# Side-chain swaps in a nanobody against Stage V sporulation protein G

The target is Stage V sporulation protein G from Bacillota.

Target sequence: MEFKAEIKKTFTGPDKLRAVCSVILDDCFLVKNVRVVEGEKGLFVSLPSRRNVKGEWVEHCFPMTKELRAKLSAAVLEAYEAAVQNEAAAVS

Starting nanobody, numbered sequentially along the chain: QVQLQESGGGLVQPGGSLRLSCAASGSIASFDLLGWYRQDPGKGRELVALIDKDGTTEYAGSVKGRFTISRDNAKNTVYLEMSSLKPEDTAVYYCNALELLDKGYVELFWGQGTQVTVSS

Backbone model:
Amino acid sequence: MEFKAEIKKTFTGPDKLRAVCSVILDDCFLVKNVRVVEGEKGLFVSLPSRRNVKGEWVEHCFPMTKELRAKLSAAVLEAYEAAVQNEAAAVS
Amino acid sequence: QVQLQESGGGLVQPGGSLRLSCAASGSIASFDLLGWYRQDPGKGRELVALIDKDGTTEYAGSVKGRFTISRDNAKNTVYLEMSSLKPEDTAVYYCNALELLDKGYVELFWGQGTQVTVSS
Repeated sequence: MEFKAEIKKTFTGPDKLRAVCSVILDDCFLVKNVRVVEGEKGLFVSLPSRRNVKGEWVEHCFPMTKELRAKLSAAVLEAYEAAVQNEAAAVS
Repeated sequence: QVQLQESGGGLVQPGGSLRLSCAASGSIASFDLLGWYRQDPGKGRELVALIDKDGTTEYAGSVKGRFTISRDNAKNTVYLEMSSLKPEDTAVYYCNALELLDKGYVELFWGQGTQVTVSS
């Protein structure tokens, strides 16, 4: 399964959100609202999610294997780093 | 923390071959994904090749059939065999390693890069 990530917006500031992106699967399926978040242990990639009745975040859709989650995460984080690098180069 | 160091870059004529190596300071067996990326100056990084724990590989369409990624867990080294090189393959090549942690956290390590130049 091929993943292509498109960064929609990057964020700087005190909150944990770093980016919102879309992910295209095999050039034929779009997943919107994938997020890059900085947590206590570093970055993680969050699939579209909602709070449940216990107040916990639950992903609506997600990679079902560790291998697939690694590939999705790699595509998203590479795109995020490229977006941040391009912004830094433009300012510097 | 694992450190990654690329080597094997250089100047080569079109049609030539190079072998890139990426040596890790620690074990690579635990990484979920190992890869090679490349970057032209002023542009973002482009995926070249991936290899997972099971040895399953993926390639960018532009290099498929010409490049081969492999791993040697005993030597903690990732390789990129490049053949039939073209001027558009000119870039700085980076290796990386990704490990998924609990709760979806990711550790991602990059090397320093090695220059590959394909020039007639």

All structures and binding effects described here come from a structure prediction model, not from laboratory measurements.

Step 1. The swap D52K in the nanobody's CDR2 loop lowers predicted affinity. The aspartate only grazes target E67, and a lysine might seem a natural partner for that acid, yet the variant cannot be placed on the target with confidence. Repulsion from target K71 is one possible cause. The starting sequence remains the working design.

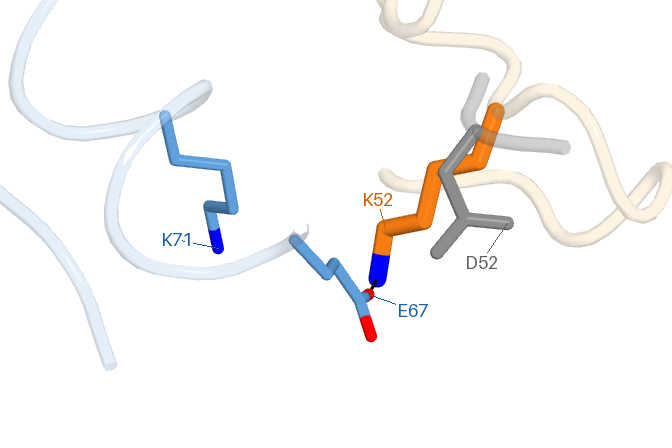
D52K near target E67 and K71, with the old side chain in gray, the new one in orange and target residues in blue. Dashes in these pictures mark polar contacts in a single prediction; a bond that most other predictions lack is treated as absent in the text.

Step 2. With T56Y in CDR2 and L100V in CDR3, the nanobody is predicted to bind worse. Its T56 has no stable partner, whereas L100 lies against target K66, R69 and A70. The shorter valine may fail to reach this helical patch, but the variant has no reliable pose and neither swap can be blamed alone. Both are dropped.

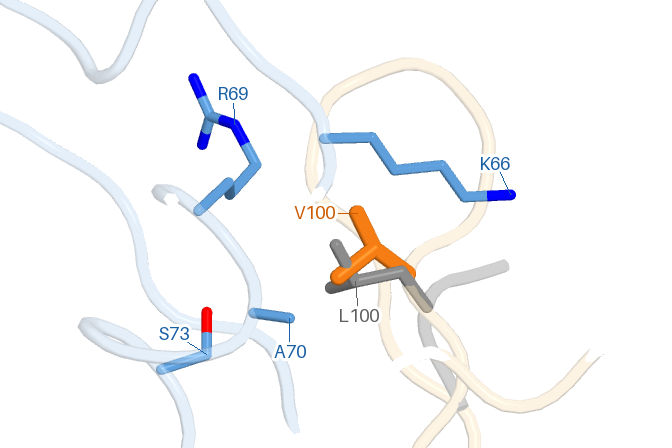
L100V with target K66, R69, A70 and S73.

Step 3. Pairing L33F in CDR1 with L98V in CDR3 is predicted to diminish binding. Both leucines rest on the target helix, L33 against A70 and K71, and L98 against A70, S73 and A74. Alanines offer a shallow nonpolar surface, and enlarging one leucine while shortening the other may spoil the fit. The new complex is too uncertain to confirm this, and the leucines stay.

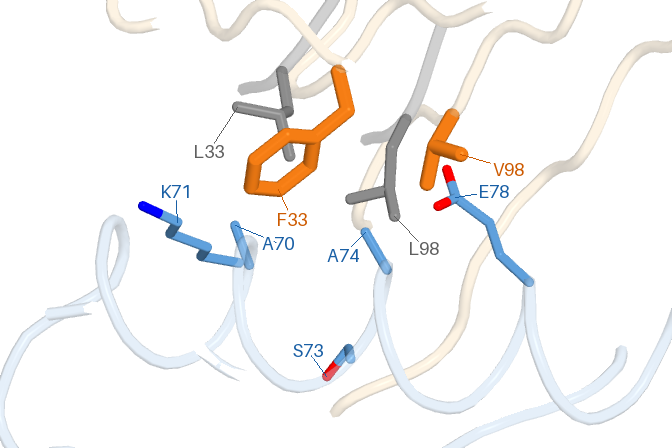
L33F and L98V with target A70, K71, S73, A74 and E78.

Step 4. Predicted affinity falls with L100Y alone. Where leucine sits against target K66, R69 and A70, the tyrosine variant finds no dependable binding arrangement. A rigid aromatic ring may be too bulky this close to the helix, and the swap is discarded.

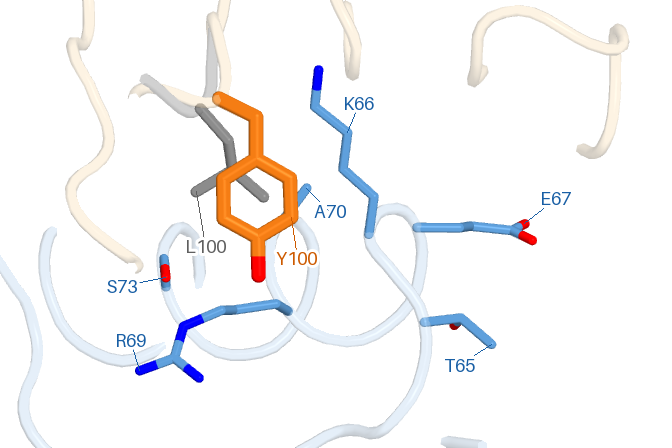
L100Y laid onto the earlier design's pose, with target T65, K66, E67, R69, A70 and S73.

Step 5. Predicted affinity rises with D52Y. The tyrosine lies against target E67, which the aspartate hardly reached. Nearby, binder L50 gains contact with target K71, while binder E58 loses its packing against that lysine and comes near the like-charged target E2. The benefit plausibly comes from replacing an acid near E67 with a neutral ring that can cover the glutamate's carbon chain. Y52 enters the working design.

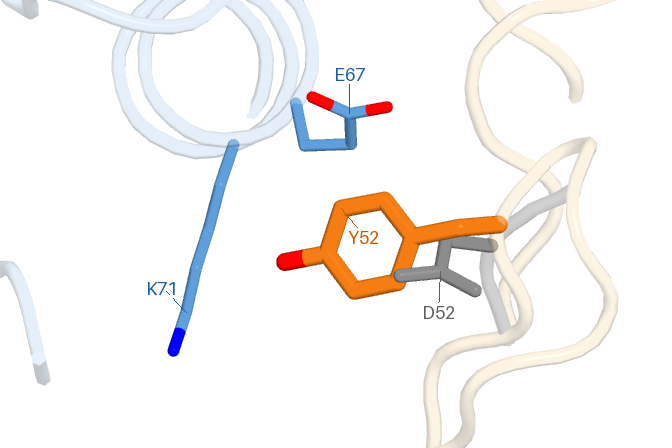
D52Y with target E67 and K71.

Step 6. D54S, also in CDR2, is predicted to boost binding. The aspartate holds a negative charge close to target E67, whereas serine forms a hydrogen bond with it. A small hydroxyl can donate to a carboxylate, so this swap probably turns a repulsion into an attraction. S54 is carried forward alongside Y52.

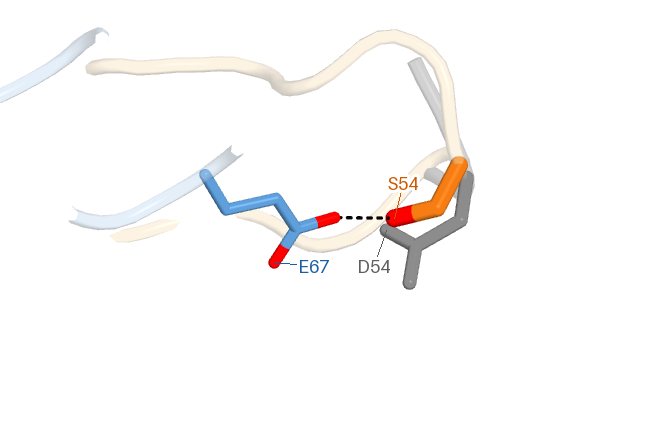
D54S with target E67.

Step 7. The G104M variant is expected to be a weaker binder. This CDR3 glycine brushes target L43, F44 and V45, while methionine makes firmer contact with F44, so the contacts do not explain the loss. The loop may need glycine's unusual backbone freedom. G104 is retained.

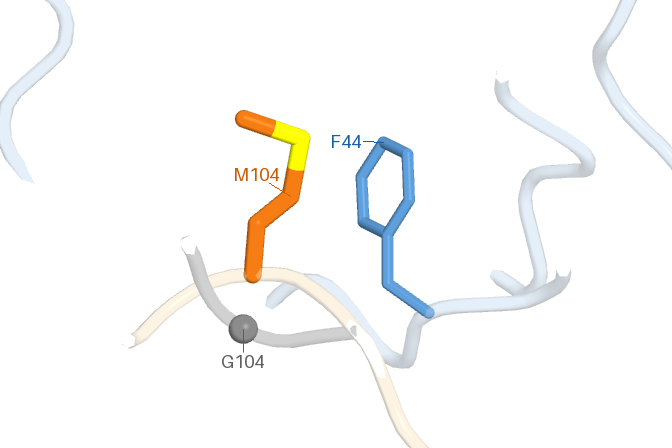
G104M with target F44.

Step 8. Predicted affinity decreases when D32S in CDR1 is combined with T56I. Binder D32 lies against target K66 and forms a salt bridge with it, while serine merely skims target A70. Isoleucine loses the threonine's faint contact with target E67. The hydrogen bond from binder S54 to E67 also disappears, although binder K53 no longer sits near the like-charged K66. The lost polar interactions are a likely cost, but the swaps are not tested separately. Neither is kept.

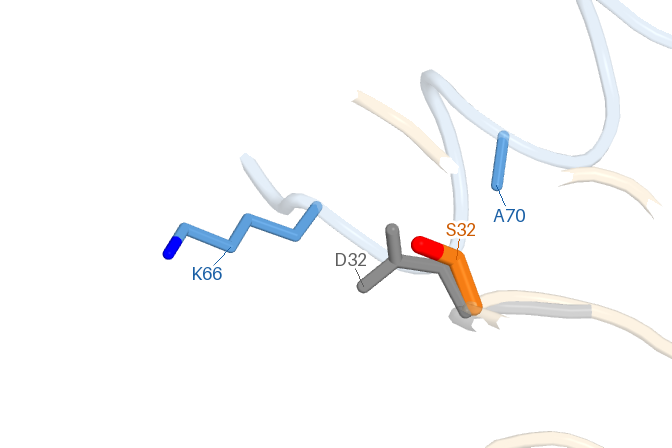
D32S with target K66 and A70.

Step 9. Y105L in CDR3 is predicted to bind worse than the working design. The tyrosine spreads over target loop residues G39, K41 and G42 and strand residue F44, and it hydrogen-bonds to the backbone of target E40. Leucine gives up that bond and the G39 contact. Glycines leave the backbone exposed, and a flat ring probably covers such a surface better than a short, branched chain. Y105 stays.

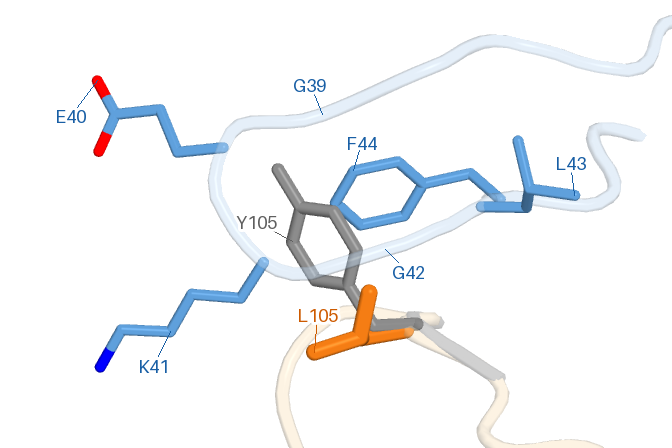
Y105L with target G39, E40, K41, G42, L43 and F44.

Step 10. L98I lowers predicted affinity. Leucine touches target A70, S73 and A74, but isoleucine holds only A74. Binder K53 also moves out of range of target K66, though any relief from repulsion is apparently too little to compensate. Isoleucine is the same size as leucine but branches nearer the backbone, which suggests that shape matters here as well as hydrophobicity. The working design keeps L98.

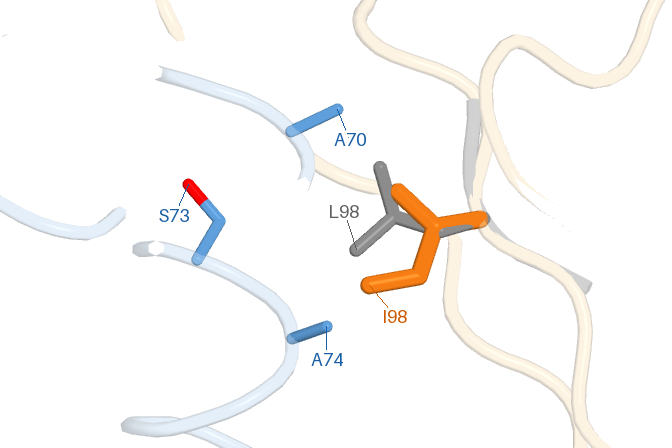
L98I with target A70, S73 and A74.

Step 11. With L100M and L108M together in CDR3, predicted affinity increases. The partners are unchanged: residue 100 meets target K66, R69 and A70, and residue 108 meets target L77. Flexible, unbranched methionine may settle more closely against the helix, but the contacts do not show why the pair helps or which swap matters. Both join Y52 and S54 in the working design.

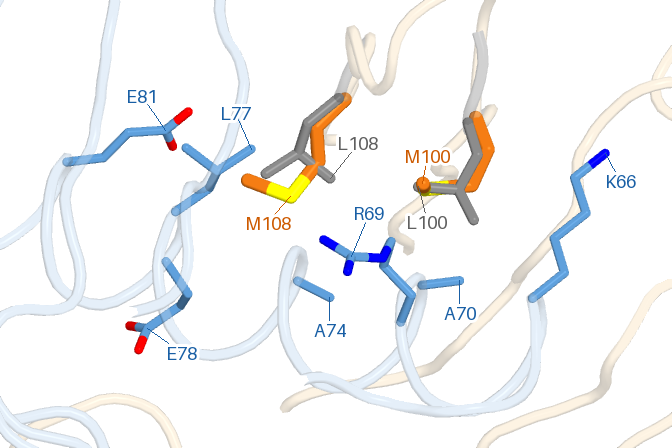
L100M and L108M with target K66, R69, A70, A74, L77, E78 and E81.

Step 12. E107Q leaves predicted affinity about the same. Neither glutamate nor glutamine at this CDR3 position makes lasting contact with the target, which probably explains why removing the charge matters so little. The swap is not adopted.

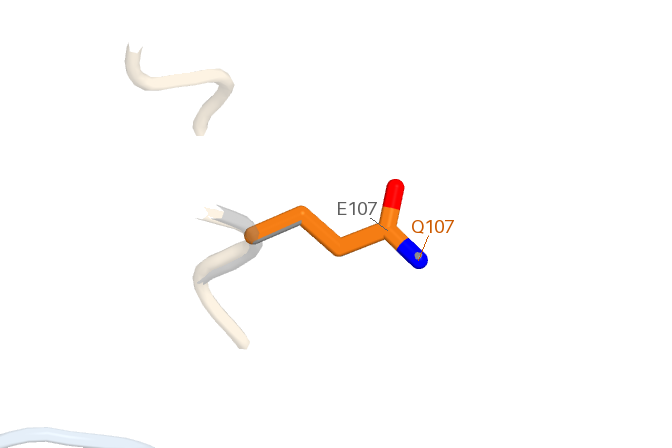
E107Q, with no target residue close enough to be drawn.

Step 13. Y105L, now made on the working design that carries M100 and M108, again reduces predicted affinity. This time leucine preserves the contacts with target G39, K41, G42 and F44, and binder V106 gains one with target S73. The hydrogen bond to target E40 is still lost, and touching the same residues seemingly does not make up for the missing ring and hydroxyl. The tyrosine remains.

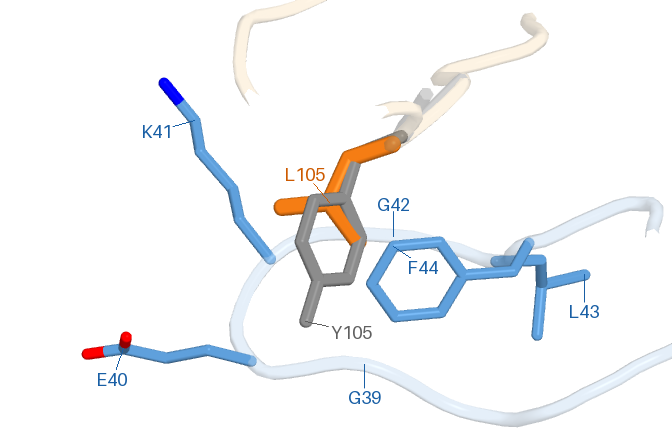
Y105L beside the target stretch from G39 to F44.

Step 14. Y105M is predicted to bind about as well as the working design. Methionine also lacks the hydrogen bond to target E40, but it keeps the tyrosine's other partners and reaches target L43. In addition, binder L101 meets target K41 and binder V106 meets target S73. Broader packing may offset the missing bond, which therefore appears dispensable. With no clear gain, Y105 is kept.

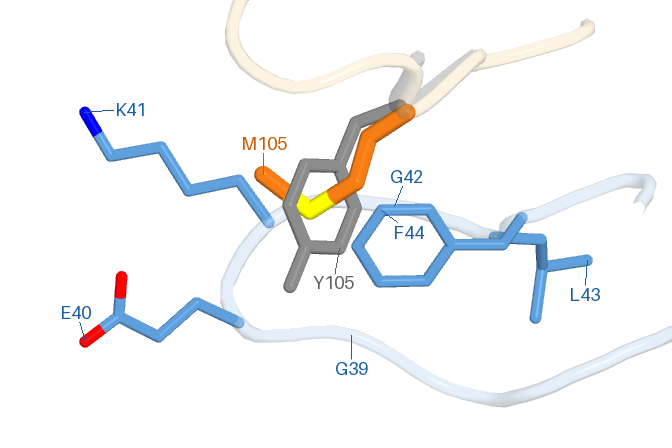
Y105M with target G39, E40, K41, G42, L43 and F44.

Step 15. Y52N is expected to give a weaker binder. Asparagine makes only glancing contact with target E67, where the ring lay firmly, and binder S54 loses its hydrogen bond to the same glutamate. Being neutral thus seems insufficient at position 52, and the tyrosine may also hold E67 where the serine can reach it. Y52 stays.

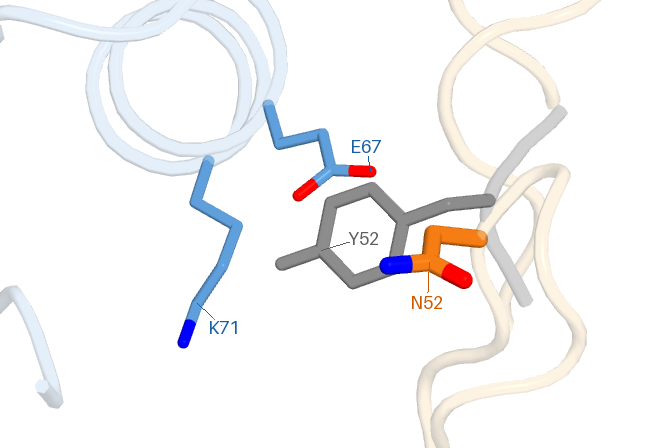
Y52N with target E67 and K71.

Step 16. Predicted affinity falls with Y105P. Proline retains only target K41, losing G39, G42, F44 and the hydrogen bond to E40. Its compact ring probably cannot span this surface, and its constrained backbone may also distort CDR3. The swap is set aside.

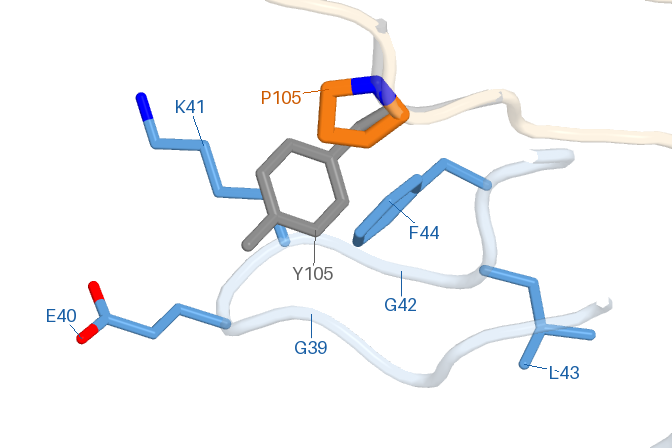
Y105P beside target residues G39 through F44.

Step 17. L50Q in CDR2 is predicted to diminish binding. Leucine rests against target K71, while glutamine scarcely reaches it. Lysine has a long hydrocarbon stem beneath its charged tip, and that stem likely suits a nonpolar neighbor better than an amide. L50 is retained.

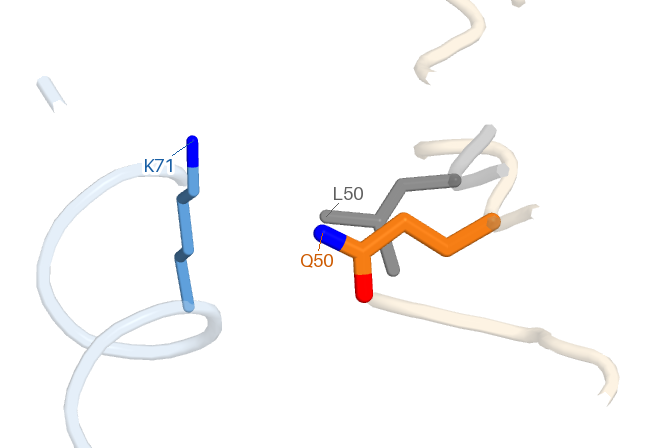
L50Q with target K71.

Step 18. Combining K103R and Y105L in CDR3 decreases predicted affinity. Neither lysine nor arginine at 103 engages the target steadily. Leucine at 105 touches target G39, G42 and F44 but loses K41 and the E40 hydrogen bond, while binder V106 picks up target S73. Because Y105L alone lowers predicted affinity on this same working design, it is the likely cause. Neither swap is carried forward.

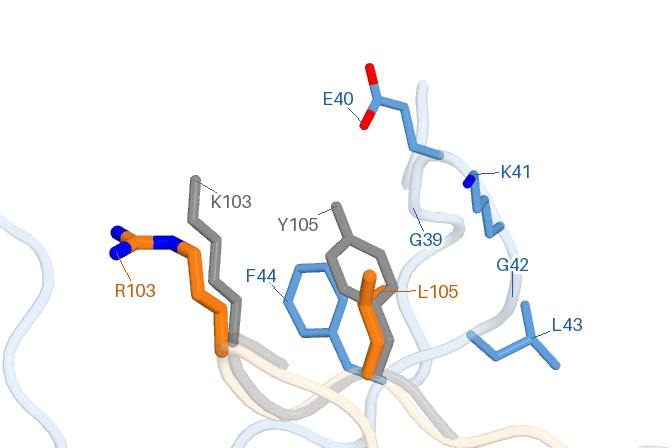
K103R and Y105L with target residues G39 through F44.

The best design overall is the one from step 11, carrying D52Y, D54S, L100M and L108M. It is predicted to bind far better than the starting nanobody, and its interface is modelled with moderate confidence.

Final sequence: QVQLQESGGGLVQPGGSLRLSCAASGSIASFDLLGWYRQDPGKGRELVALIYKSGTTEYAGSVKGRFTISRDNAKNTVYLEMSSLKPEDTAVYYCNALEMLDKGYVEMFWGQGTQVTVSS

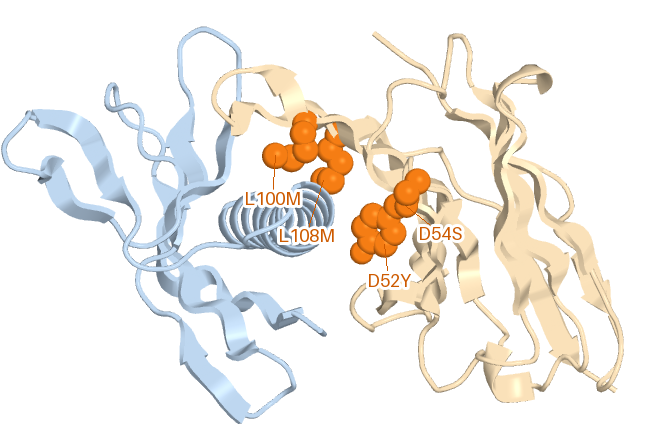
The whole final complex, with the target in pale blue, the binder in pale orange and the side chains that differ from the start as orange spheres.

The predictions favor a binder that covers the target helix from K66 to E81 with well-fitted nonpolar side chains. Binder leucines at 33, 50 and 98 cover the patch formed by target A70, K71, S73 and A74. Methionines at 100 and 108, favored as a pair, extend the coverage toward target K66 and L77. At the far end, framework Y37 and W110 lie against target E78, and W110 hydrogen-bonds to target E81.

Around this core, the predictions favor polar groups matched to the target's charges. Binder acids at 32 and 58 form salt bridges with target K66 and K71, respectively. Target E67 is best served, among the residues tried, by an aromatic ring at 52 and a small hydrogen-bond donor at 54. On the target's loop and strand from G39 to F44, position 105 needs reach and broad coverage, supplied about equally by tyrosine or methionine. It is flanked by glycine at 104 and by V106, whose backbone hydrogen-bonds to that of target L43.

The predictions argue against aspartate at 52 or 54, lysine or asparagine at 52, polar glutamine at 50, isoleucine at 98, bulky tyrosine at 100, methionine at 104, and leucine or proline at 105. Swaps that fared poorly only in pairs, including the one that removes the D32 salt bridge, call for caution, though their separate effects remain unknown.